# Designing a nanobody against the loop and helices of an epimerase

An arginine on a helix gives this target site much of its character. Its long side chain offers a binder both a positive charge to pair with and a greasy stem to pack against. The target is methylmalonyl-CoA epimerase from a candidate division TA06 bacterium, possibly only one domain of it, and the binder is a nanobody of 124 residues. The structures here, and the verdicts on each design, are a prediction model's reading of the interface; nothing was measured at the bench.

Target sequence: MIREMDHIGIAVENIEKAIETYTRLFGVTVDHREELSERSLEVAFLKVGDVMLELICPTSEESIVHKFLENKGEGLHHLCFKTDNVEETVQELKNQSFRLAQMPAKGAHGRIVAFLHPRDCHGVLIELAQEA

Starting nanobody sequence: QVKLEESGGGSVQTGGSLRLTCAASGRTSRIGSMGWFRQAPGKEREFVSGIIIADGFSGYADSVKGRFTISRDNAKNTVDLQMNSLKPEDTAIYYCAALDFPGISDEPDLYDYWGQGTQVTVSS

Folding the sequences together gives this model.
């Protein structure tokens, strides 16, 4: 069952510049950073009140985020919502005619994640995340 | 448009190996992921394996994990499926599919392009 928002994902070209911008804008510090080397991504999390921002940045041209940046530029990438059990939640959503653009797989923080296809969500990329 | 062409199907005995290749042509720069589905007689088309073209991230159906390996060659615009330790239940028509999204989906109706299929037969 989908519970609450986990984070808002923002695609950026330079993680250090983006961290400087958002920490100054909101008066916060970086909560957590992680490099996802197998996906050629670096992520940084900033907690702003009850909302987490995830800055995502490619570390090579082979990243899917690199292609996103080439096509659409910097900006909002996805919304992520928490679920207690991603496999049960995706099955329930499939019964409601939502299609998975990415079936459950490992994500950041050792979580299990899945993505709904944007065509079923008015163009918004929705991520579902289960804590380990 | 994108055109997908499978090759490498055939007959093999239980325990044998086959390598399938899918060649993509046309507007291949839009392809985010490619994968393989299979359809046995009297059954629905089911997901086998997929790979994200940009970074090579791959996924597998539980029934083939450890036996099948998917890989891509971006210079040739091909995706290969190496099938080892084949079993009679792997007998099916294998279809290559492509999606204009960089994610691995087990939903056949999301895939934008399909090949004609190649027969794989595994005898006892």
């Amino acid at each position: 069952m989908i519970r609450e928002m986990d984070h808002i994902g923002i695609a950026v070209e330079n993680i250090e510049k983006a961290i400087e911008t958002y920490t100054r804008l909101f008066g916060v510090t970086v909560d957590h950073r992680e490099e996802l080397s197998e996906r050629s991504l670096e992520v940084a999390f900033l907690k702003v009140g009850d909302v987490m921002l995830e800055l995502i940045c490619p570390t090579s041209e082979e990243s899917i985020v690199h292609k996103f940046l080439e096509n659409k530029g910097e900006g909002l990438h996805h919304l992520c919502f928490k679920t207690d059990n991603v496999e049960e939640t995706v099955q329930e959503l499939k019964n409601q005619s939502f299609r998975l653009a990415q079936m459950p797989a490992k994500g950041a923080h050792g979580r299990i994640v899945a993505f709904l296809h944007p065509r079923d969500c008015h163009g918004v990329l929705i991520e579902l995340a289960q804590e380990a | 448009q994108v055109k997908l062409e499978e090759s490498g199907g055939g007959s093999v005995q239980t325990g044998g190996s086959l390598r399938l290749t899918c060649a993509a042509s046309g507007r291949t720069s839009r392809i985010g992921s490619m994968g393989w589905f299979r359809q046995a007689p009297g059954k629905e088309r089911e997901f086998v394996s997929g790979i994200i073209i940009a970074d090579g991230f791959s996924g597998y159906a539980d029934s083939v994990k450890g036996r099948f390996t998917i890989s891509r060659d971006n210079a040739k615009n091909t995706v290969d499926l190496q099938m080892n330790s084949l079993k009679p239940e792997d007998t099916a028509i294998y279809y290559c599919a492509a999606l204009d999204f960089p994610g691995i989906s087990d939903e056949p109706d999301l895939y934008d392009y399909w090949g004609q299929g190649t027969q794989v037969t595994v005898s006892s």

Residues are counted straight along each chain, not by an antibody numbering scheme. The arginine is target Arg39. In the starting model, binder Asp55 in CDR2 formed a salt bridge with it, while Phe57 packed on it and on target Ala105. CDR3 covered much of the target loop from Phe98 to Pro104 and reached three more basic residues: Lys94, Arg99 and Arg119. Each design below changed the running best, the strongest predicted design up to that point.

## Gly59Asn, Phe101Ile and Leu110Ser

Gly59, in CDR2, only grazed target Met103. In CDR3, Phe101 packed on Ala101, Pro118 and Leu125, while Leu110 packed on Arg99 and His117 and made a hydrogen bond to Arg119 through its backbone. With all three mutations, the nanobody's engagement with the target likely intensified, and the triple mutant became the running best. Asn59 now packed on Met103 and hydrogen-bonded to Gln102, Ile101 still packed on Ala101 and Pro118, and Ser110 hydrogen-bonded to the backbone of Leu100. Glu107 gave up its salt bridge with Lys94 but gained a hydrogen bond to the Leu100 backbone. The new polar side chains may have helped by pairing with a polar stretch of loop, though the three changes can't be separated.

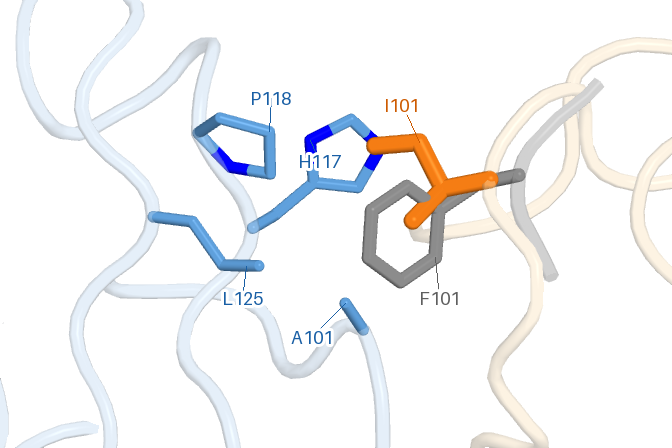
Close-up of Phe101Ile in orange over the old side chain in gray, with target residues Ala101, His117, Pro118 and Leu125 in blue. Throughout, dashed lines are the polar contacts of just the one model drawn; the text follows the consensus of the predictions, so the two can differ.

## Ser110Phe

This design changed only Ser110, whose side chain hydrogen-bonded to the backbone of Leu100. The mutation was likely a severe setback, so Ser110 stayed. The model could not place Phe110 with confidence. Phenylalanine is much bulkier than serine and cannot make its hydrogen bond, which probably accounts for much of the predicted loss.

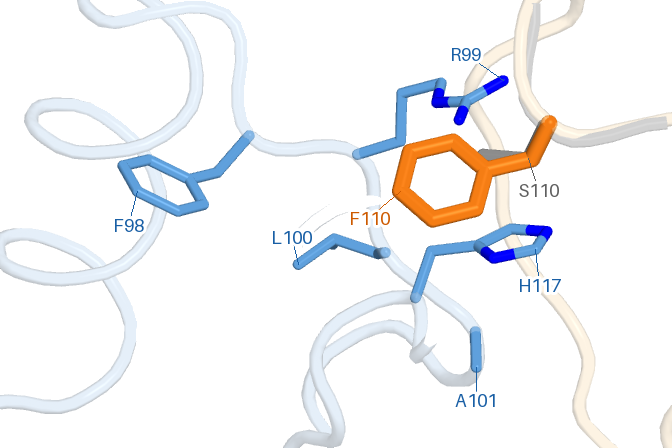
Close-up of Ser110Phe with target residues Phe98, Arg99, Leu100, Ala101 and His117.

## Leu99Ile, Asp100Thr and Ile104Gln

All three positions are in CDR3. Leu99 brushed Ala101 and His117, and Asp100 brushed Arg119. Ile104 paired backbone to backbone with Ala101 and Met103, and its backbone also bonded to Gln102. The triple mutant's predicted binding was far weaker than that of the running best, which was kept. None of the new residues settled into a trusted position. One plausible factor is the loss of Asp100's negative charge near Arg119, but the combination hides which change mattered.

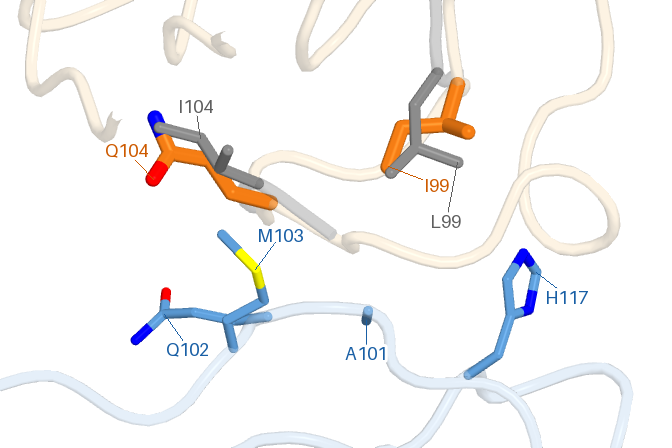
Close-up of Ile104Gln and Leu99Ile with target residues Ala101, Gln102, Met103 and His117.

## Phe57Tyr, Gly103Arg and Asp106Asn

Phe57 packed on Arg39, Gly103 lightly met Ala101 and Gln102, and Asp106 packed on Met103 while forming a salt bridge with Lys94. Against the target, this interface was likely far worse than that of the running best, and the mutations were dropped. The model gave no dependable placement for any of the three. Asparagine carries no charge, so it cannot replace the salt bridge to Lys94, and that may be part of the predicted cost.

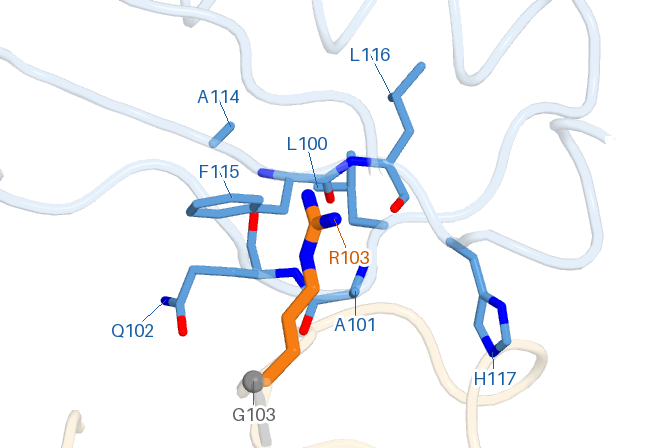
Close-up of Gly103Arg with target residues Leu100, Ala101, Gln102, Ala114, Phe115, Leu116 and His117.

## Leu99Pro, Ile104Arg and Ser105Thr

Leu99 and Ile104 had the contacts already described, and Ser105 packed on Leu100 and hydrogen-bonded to its backbone. With these mutations, engagement with the target likely faded badly, and the running best stood. The new side chains could not be positioned reliably. Arginine is far larger than isoleucine and charged, which may suit position 104 poorly, though its two companions could share the blame.

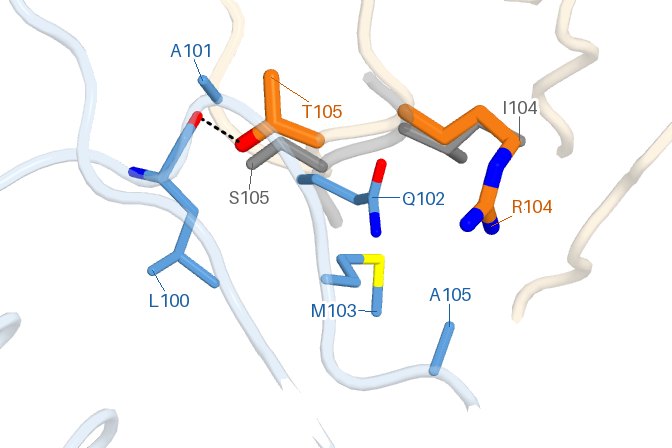
Close-up of Ile104Arg and Ser105Thr with target residues Leu100, Ala101, Gln102, Met103 and Ala105.

## Ile104Val

Here Ile104, with its backbone bonds to Ala101, Gln102 and Met103, was the only residue changed. The mutation was likely a large improvement, and Val104 was carried forward. Every listed contact at this position stayed the same, so the contacts do not explain the gain. Valine is slightly smaller than isoleucine, and perhaps it simply fits more easily.

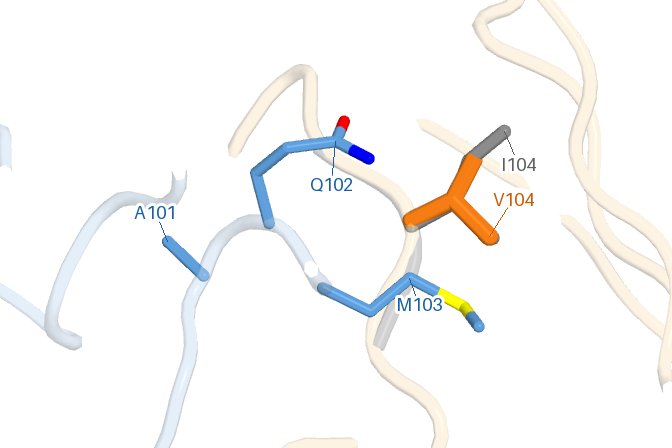
Close-up of Ile104Val with target residues Ala101, Gln102 and Met103.

## Phe57Glu, Val104Ile and Ser110Leu

This design restored the starting residues at 104 and 110 and put a charge at 57. Phe57 packed on Arg39 and Ala105, Val104 held its three backbone partners, and Ser110 bonded to the Leu100 backbone. The variant's predicted binding was far weaker than that of the running best, so all three mutations were discarded. None of the replacements had a confident placement. Glutamate could in principle attract Arg39, but it lacks phenylalanine's greasy ring, which may matter more beside Ala105.

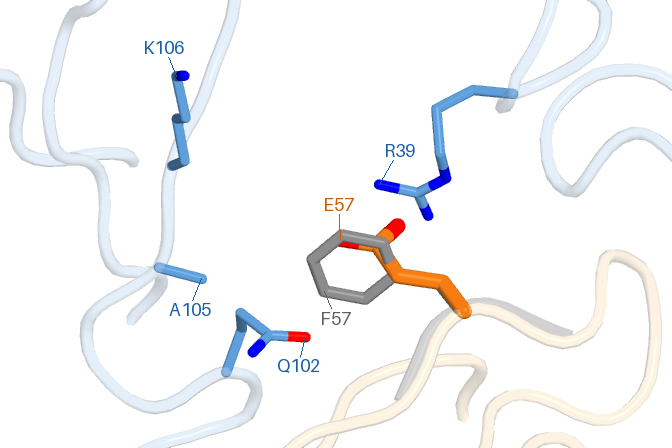
Close-up of Phe57Glu with target residues Arg39, Gln102, Ala105 and Lys106.

## Phe57Trp, Asn59Val and Asp109Glu

Phe57 packed on Arg39 and Ala105, Asn59 packed on Met103 and bonded to Gln102, and Asp109 made a backbone hydrogen bond to Arg99. The triple mutant's interface was likely worse than that of the running best, which remained in place. Trp57 kept both of its partners and added Gln102, Val59 kept only Met103, and Glu109 packed on Arg99 without the backbone bond. Glu107 even regained its salt bridge with Lys94. Valine's side chain cannot hydrogen-bond to Gln102, one possible reason the extra contacts did not pay off.

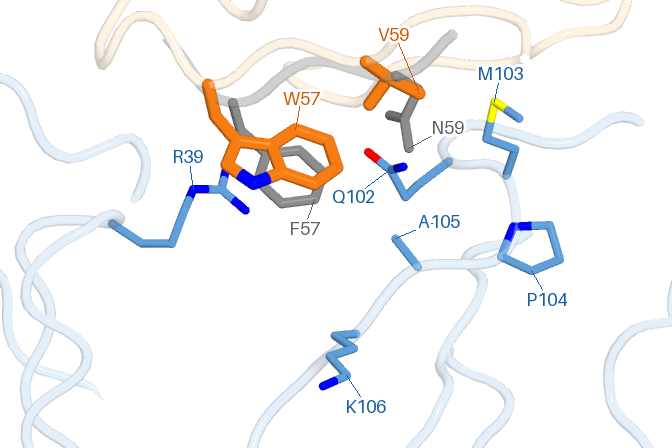
Close-up of Phe57Trp and Asn59Val with target residues Arg39, Gln102, Met103, Pro104, Ala105 and Lys106.

## Ser29Arg, Ala54Asn and Val104Pro

Ser29, in CDR1, made a backbone hydrogen bond to Lys67. Ala54 packed on Ile64, and Val104 held its usual backbone partners. Engagement likely faded severely with these mutations, and none was kept. The model lost confidence in all three positions. Proline has no backbone N-H to offer, so it may have disrupted the pairing at 104, though the other two changes cloud the reading.

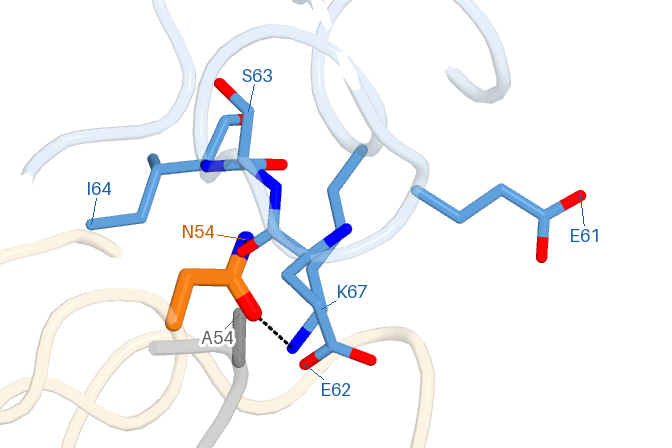
Close-up of Ala54Asn with target residues Glu61, Glu62, Ser63, Ile64 and Lys67.

## Arg30Ser, Leu99Lys and Glu107Gln

Arg30, in CDR1, had no steady contact. Leu99 brushed Ala101 and His117, while Glu107 packed on Lys94 and bonded to the Leu100 backbone. The trio was likely an improvement and became the running best. Lys99 now hydrogen-bonded to the backbone of Ala101, and Gln107 kept its bond while packing on Lys94, Arg99 and Leu100. There were costs: Asn59 lost both its contacts, and Val104 lost its pairing with Ala101. The new polar contacts in CDR3 may have outweighed them, but no single mutation can take the credit.

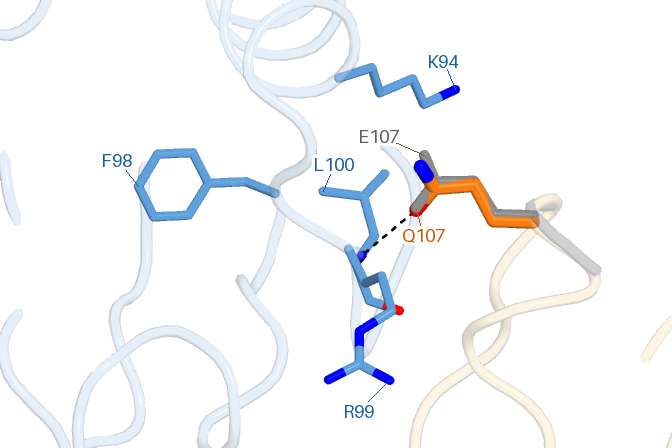
Close-up of Glu107Gln with target residues Lys94, Phe98, Arg99 and Leu100.

## Ser30Trp, Gly32Glu and Val104Leu

Ser30 and Gly32 each lightly met Lys67, and Val104 paired with the backbone of Met103. The variant's predicted binding was weaker than that of the running best, and it was set aside. That is surprising on contacts alone: Glu32 formed a salt bridge with Lys67, Leu104 regained backbone bonds to Ala101 and Gln102, and only Trp30 found no steady partner. The contacts don't explain the result.

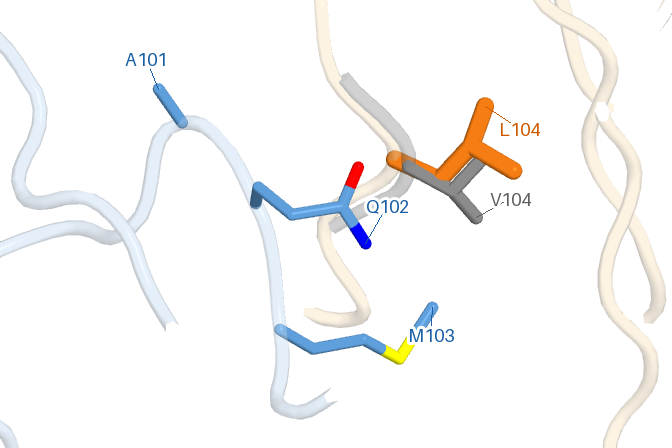
Close-up of Val104Leu with target residues Ala101, Gln102 and Met103.

## Pro102Leu, Asp106Gly and Asp109Glu

Pro102 packed on Ile64, Asp106 joined Lys94 in a salt bridge and packed on Met103, and Asp109 packed on Arg99. This interface was likely far worse than the running best's, so the earlier residues remained. No new residue was placed with confidence. Glycine has no side chain to meet Lys94 or Met103, a likely contributor among three simultaneous changes.

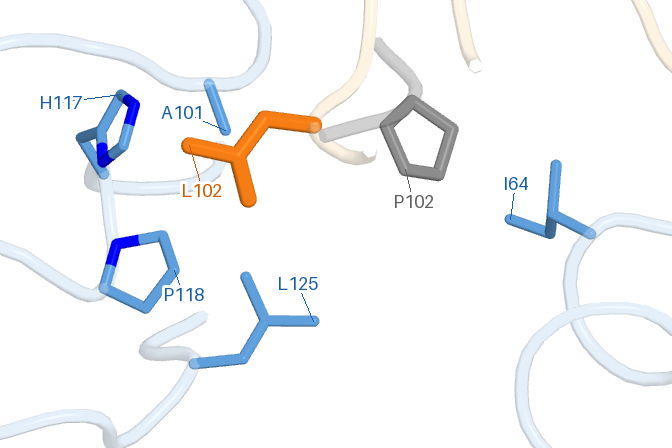
Close-up of Pro102Leu with target residues Ile64, Ala101, His117, Pro118 and Leu125.

## Val104Tyr, Ser105Gln and Asp112Ser

Val104 paired with Met103, Ser105 packed on Leu100 and bonded to its backbone, and Asp112 formed a salt bridge with Arg119. Engagement with the target likely collapsed to far below that of the running best, which was retained. The model was unsure where all three new residues belonged. Serine is neutral, so the charge pairing with Arg119 could not survive, and the bulk of tyrosine at 104 may also have hurt.

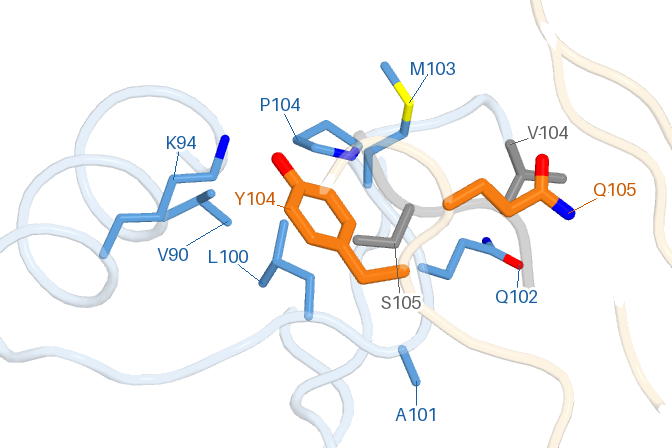
Close-up of Val104Tyr and Ser105Gln with target residues Val90, Lys94, Leu100, Ala101, Gln102, Met103 and Pro104.

## Ser30Tyr

Ser30, which barely reached Lys67, was changed alone. The mutation was likely a wash, and Ser30 was kept. Tyr30 had no steady contact of its own, although Asn59 packed on Met103 again. With so little contact at position 30 before or after, a neutral result is unsurprising.

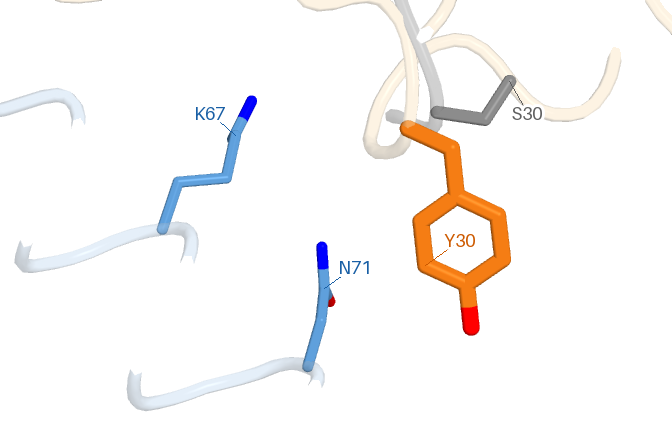
Close-up of Ser30Tyr with target residues Lys67 and Asn71.

## Ile52Thr, Phe57Tyr and Asp109Phe

Ile52, in CDR2, skimmed Arg39, Ile64 and Gln102. Phe57 packed on Arg39 and Ala105, and Asp109 packed on Arg99. The triple mutant's predicted binding was weaker than that of the running best, and it was not adopted. Thr52 touched only Ile64, Tyr57 lost Ala105, and Phe109 still packed on Arg99. Phe109 lacks aspartate's negative charge, which may be a poorer match for an arginine, but the three effects remain tangled.

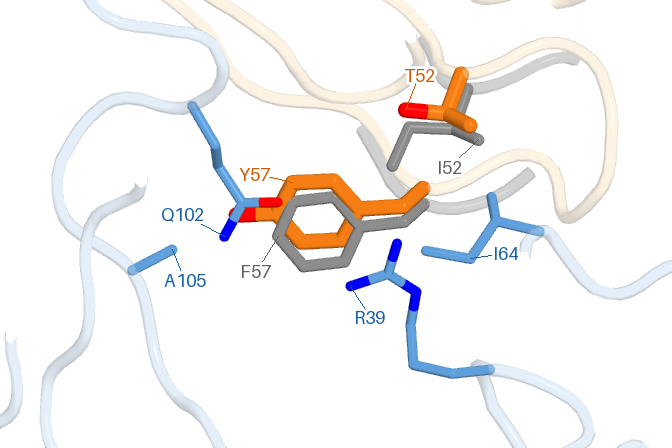
Close-up of Phe57Tyr and Ile52Thr with target residues Arg39, Ile64, Gln102 and Ala105.

## The final design

The best design overall was the one that introduced Arg30Ser, Leu99Lys and Glu107Gln on top of Gly59Asn, Phe101Ile, Leu110Ser and Ile104Val. Its binding was predicted to be far stronger than the starting nanobody's, with a confidently modelled interface.

Final nanobody sequence: QVKLEESGGGSVQTGGSLRLTCAASGRTSSIGSMGWFRQAPGKEREFVSGIIIADGFSNYADSVKGRFTISRDNAKNTVDLQMNSLKPEDTAIYYCAAKDIPGVSDQPDSYDYWGQGTQVTVSS

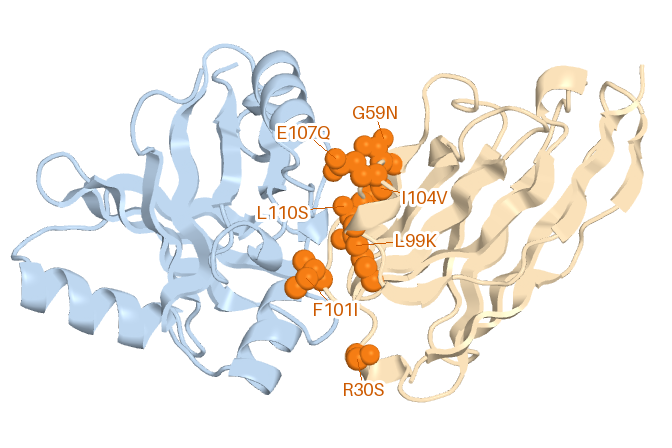
The whole final complex, with the target in pale blue, the binder in pale orange and the side chains that differ from the start as orange spheres.

## What this target wants from a binder

The predictions favor acidic side chains facing three of the target's basic residues: Asp55 for Arg39, Asp106 for Lys94 and Asp112 for Arg119. Replacements of Asp106 or Asp112 appeared only in designs predicted to fare far worse, though always with other changes. Asp55 was never tested. Not every acid is needed, since Glu107Gln was part of a predicted improvement.

Next to Arg39 and Ala105, the predictions favor Phe57. Tyrosine, tryptophan and glutamate all appeared there in losing combinations. Nearby, Ala54 and Pro102 supply small, nonpolar contacts to Ile64.

Along the target's 98–104 loop, compact polar side chains look useful. Ser105, Gln107 and Ser110 all bond to the backbone of Leu100, and the longer Lys99 to that of Ala101. Position 110 gives one of the clearest lessons, because phenylalanine failed there in the predictions on its own. Position 104 gives the other: valine alone was strongly favored over isoleucine, while larger, polar or charged residues and proline appeared only in losing groups. Position 30 seems tolerant, since serine and tyrosine came out alike in the predictions.

What the predictions advise against, then, is a bulky ring at 110, anything larger than valine at 104, and, more tentatively, the loss of negative charge at 106 or 112. Extra contacts alone are a poor guide, since two designs that gained salt bridges were still predicted to bind less well.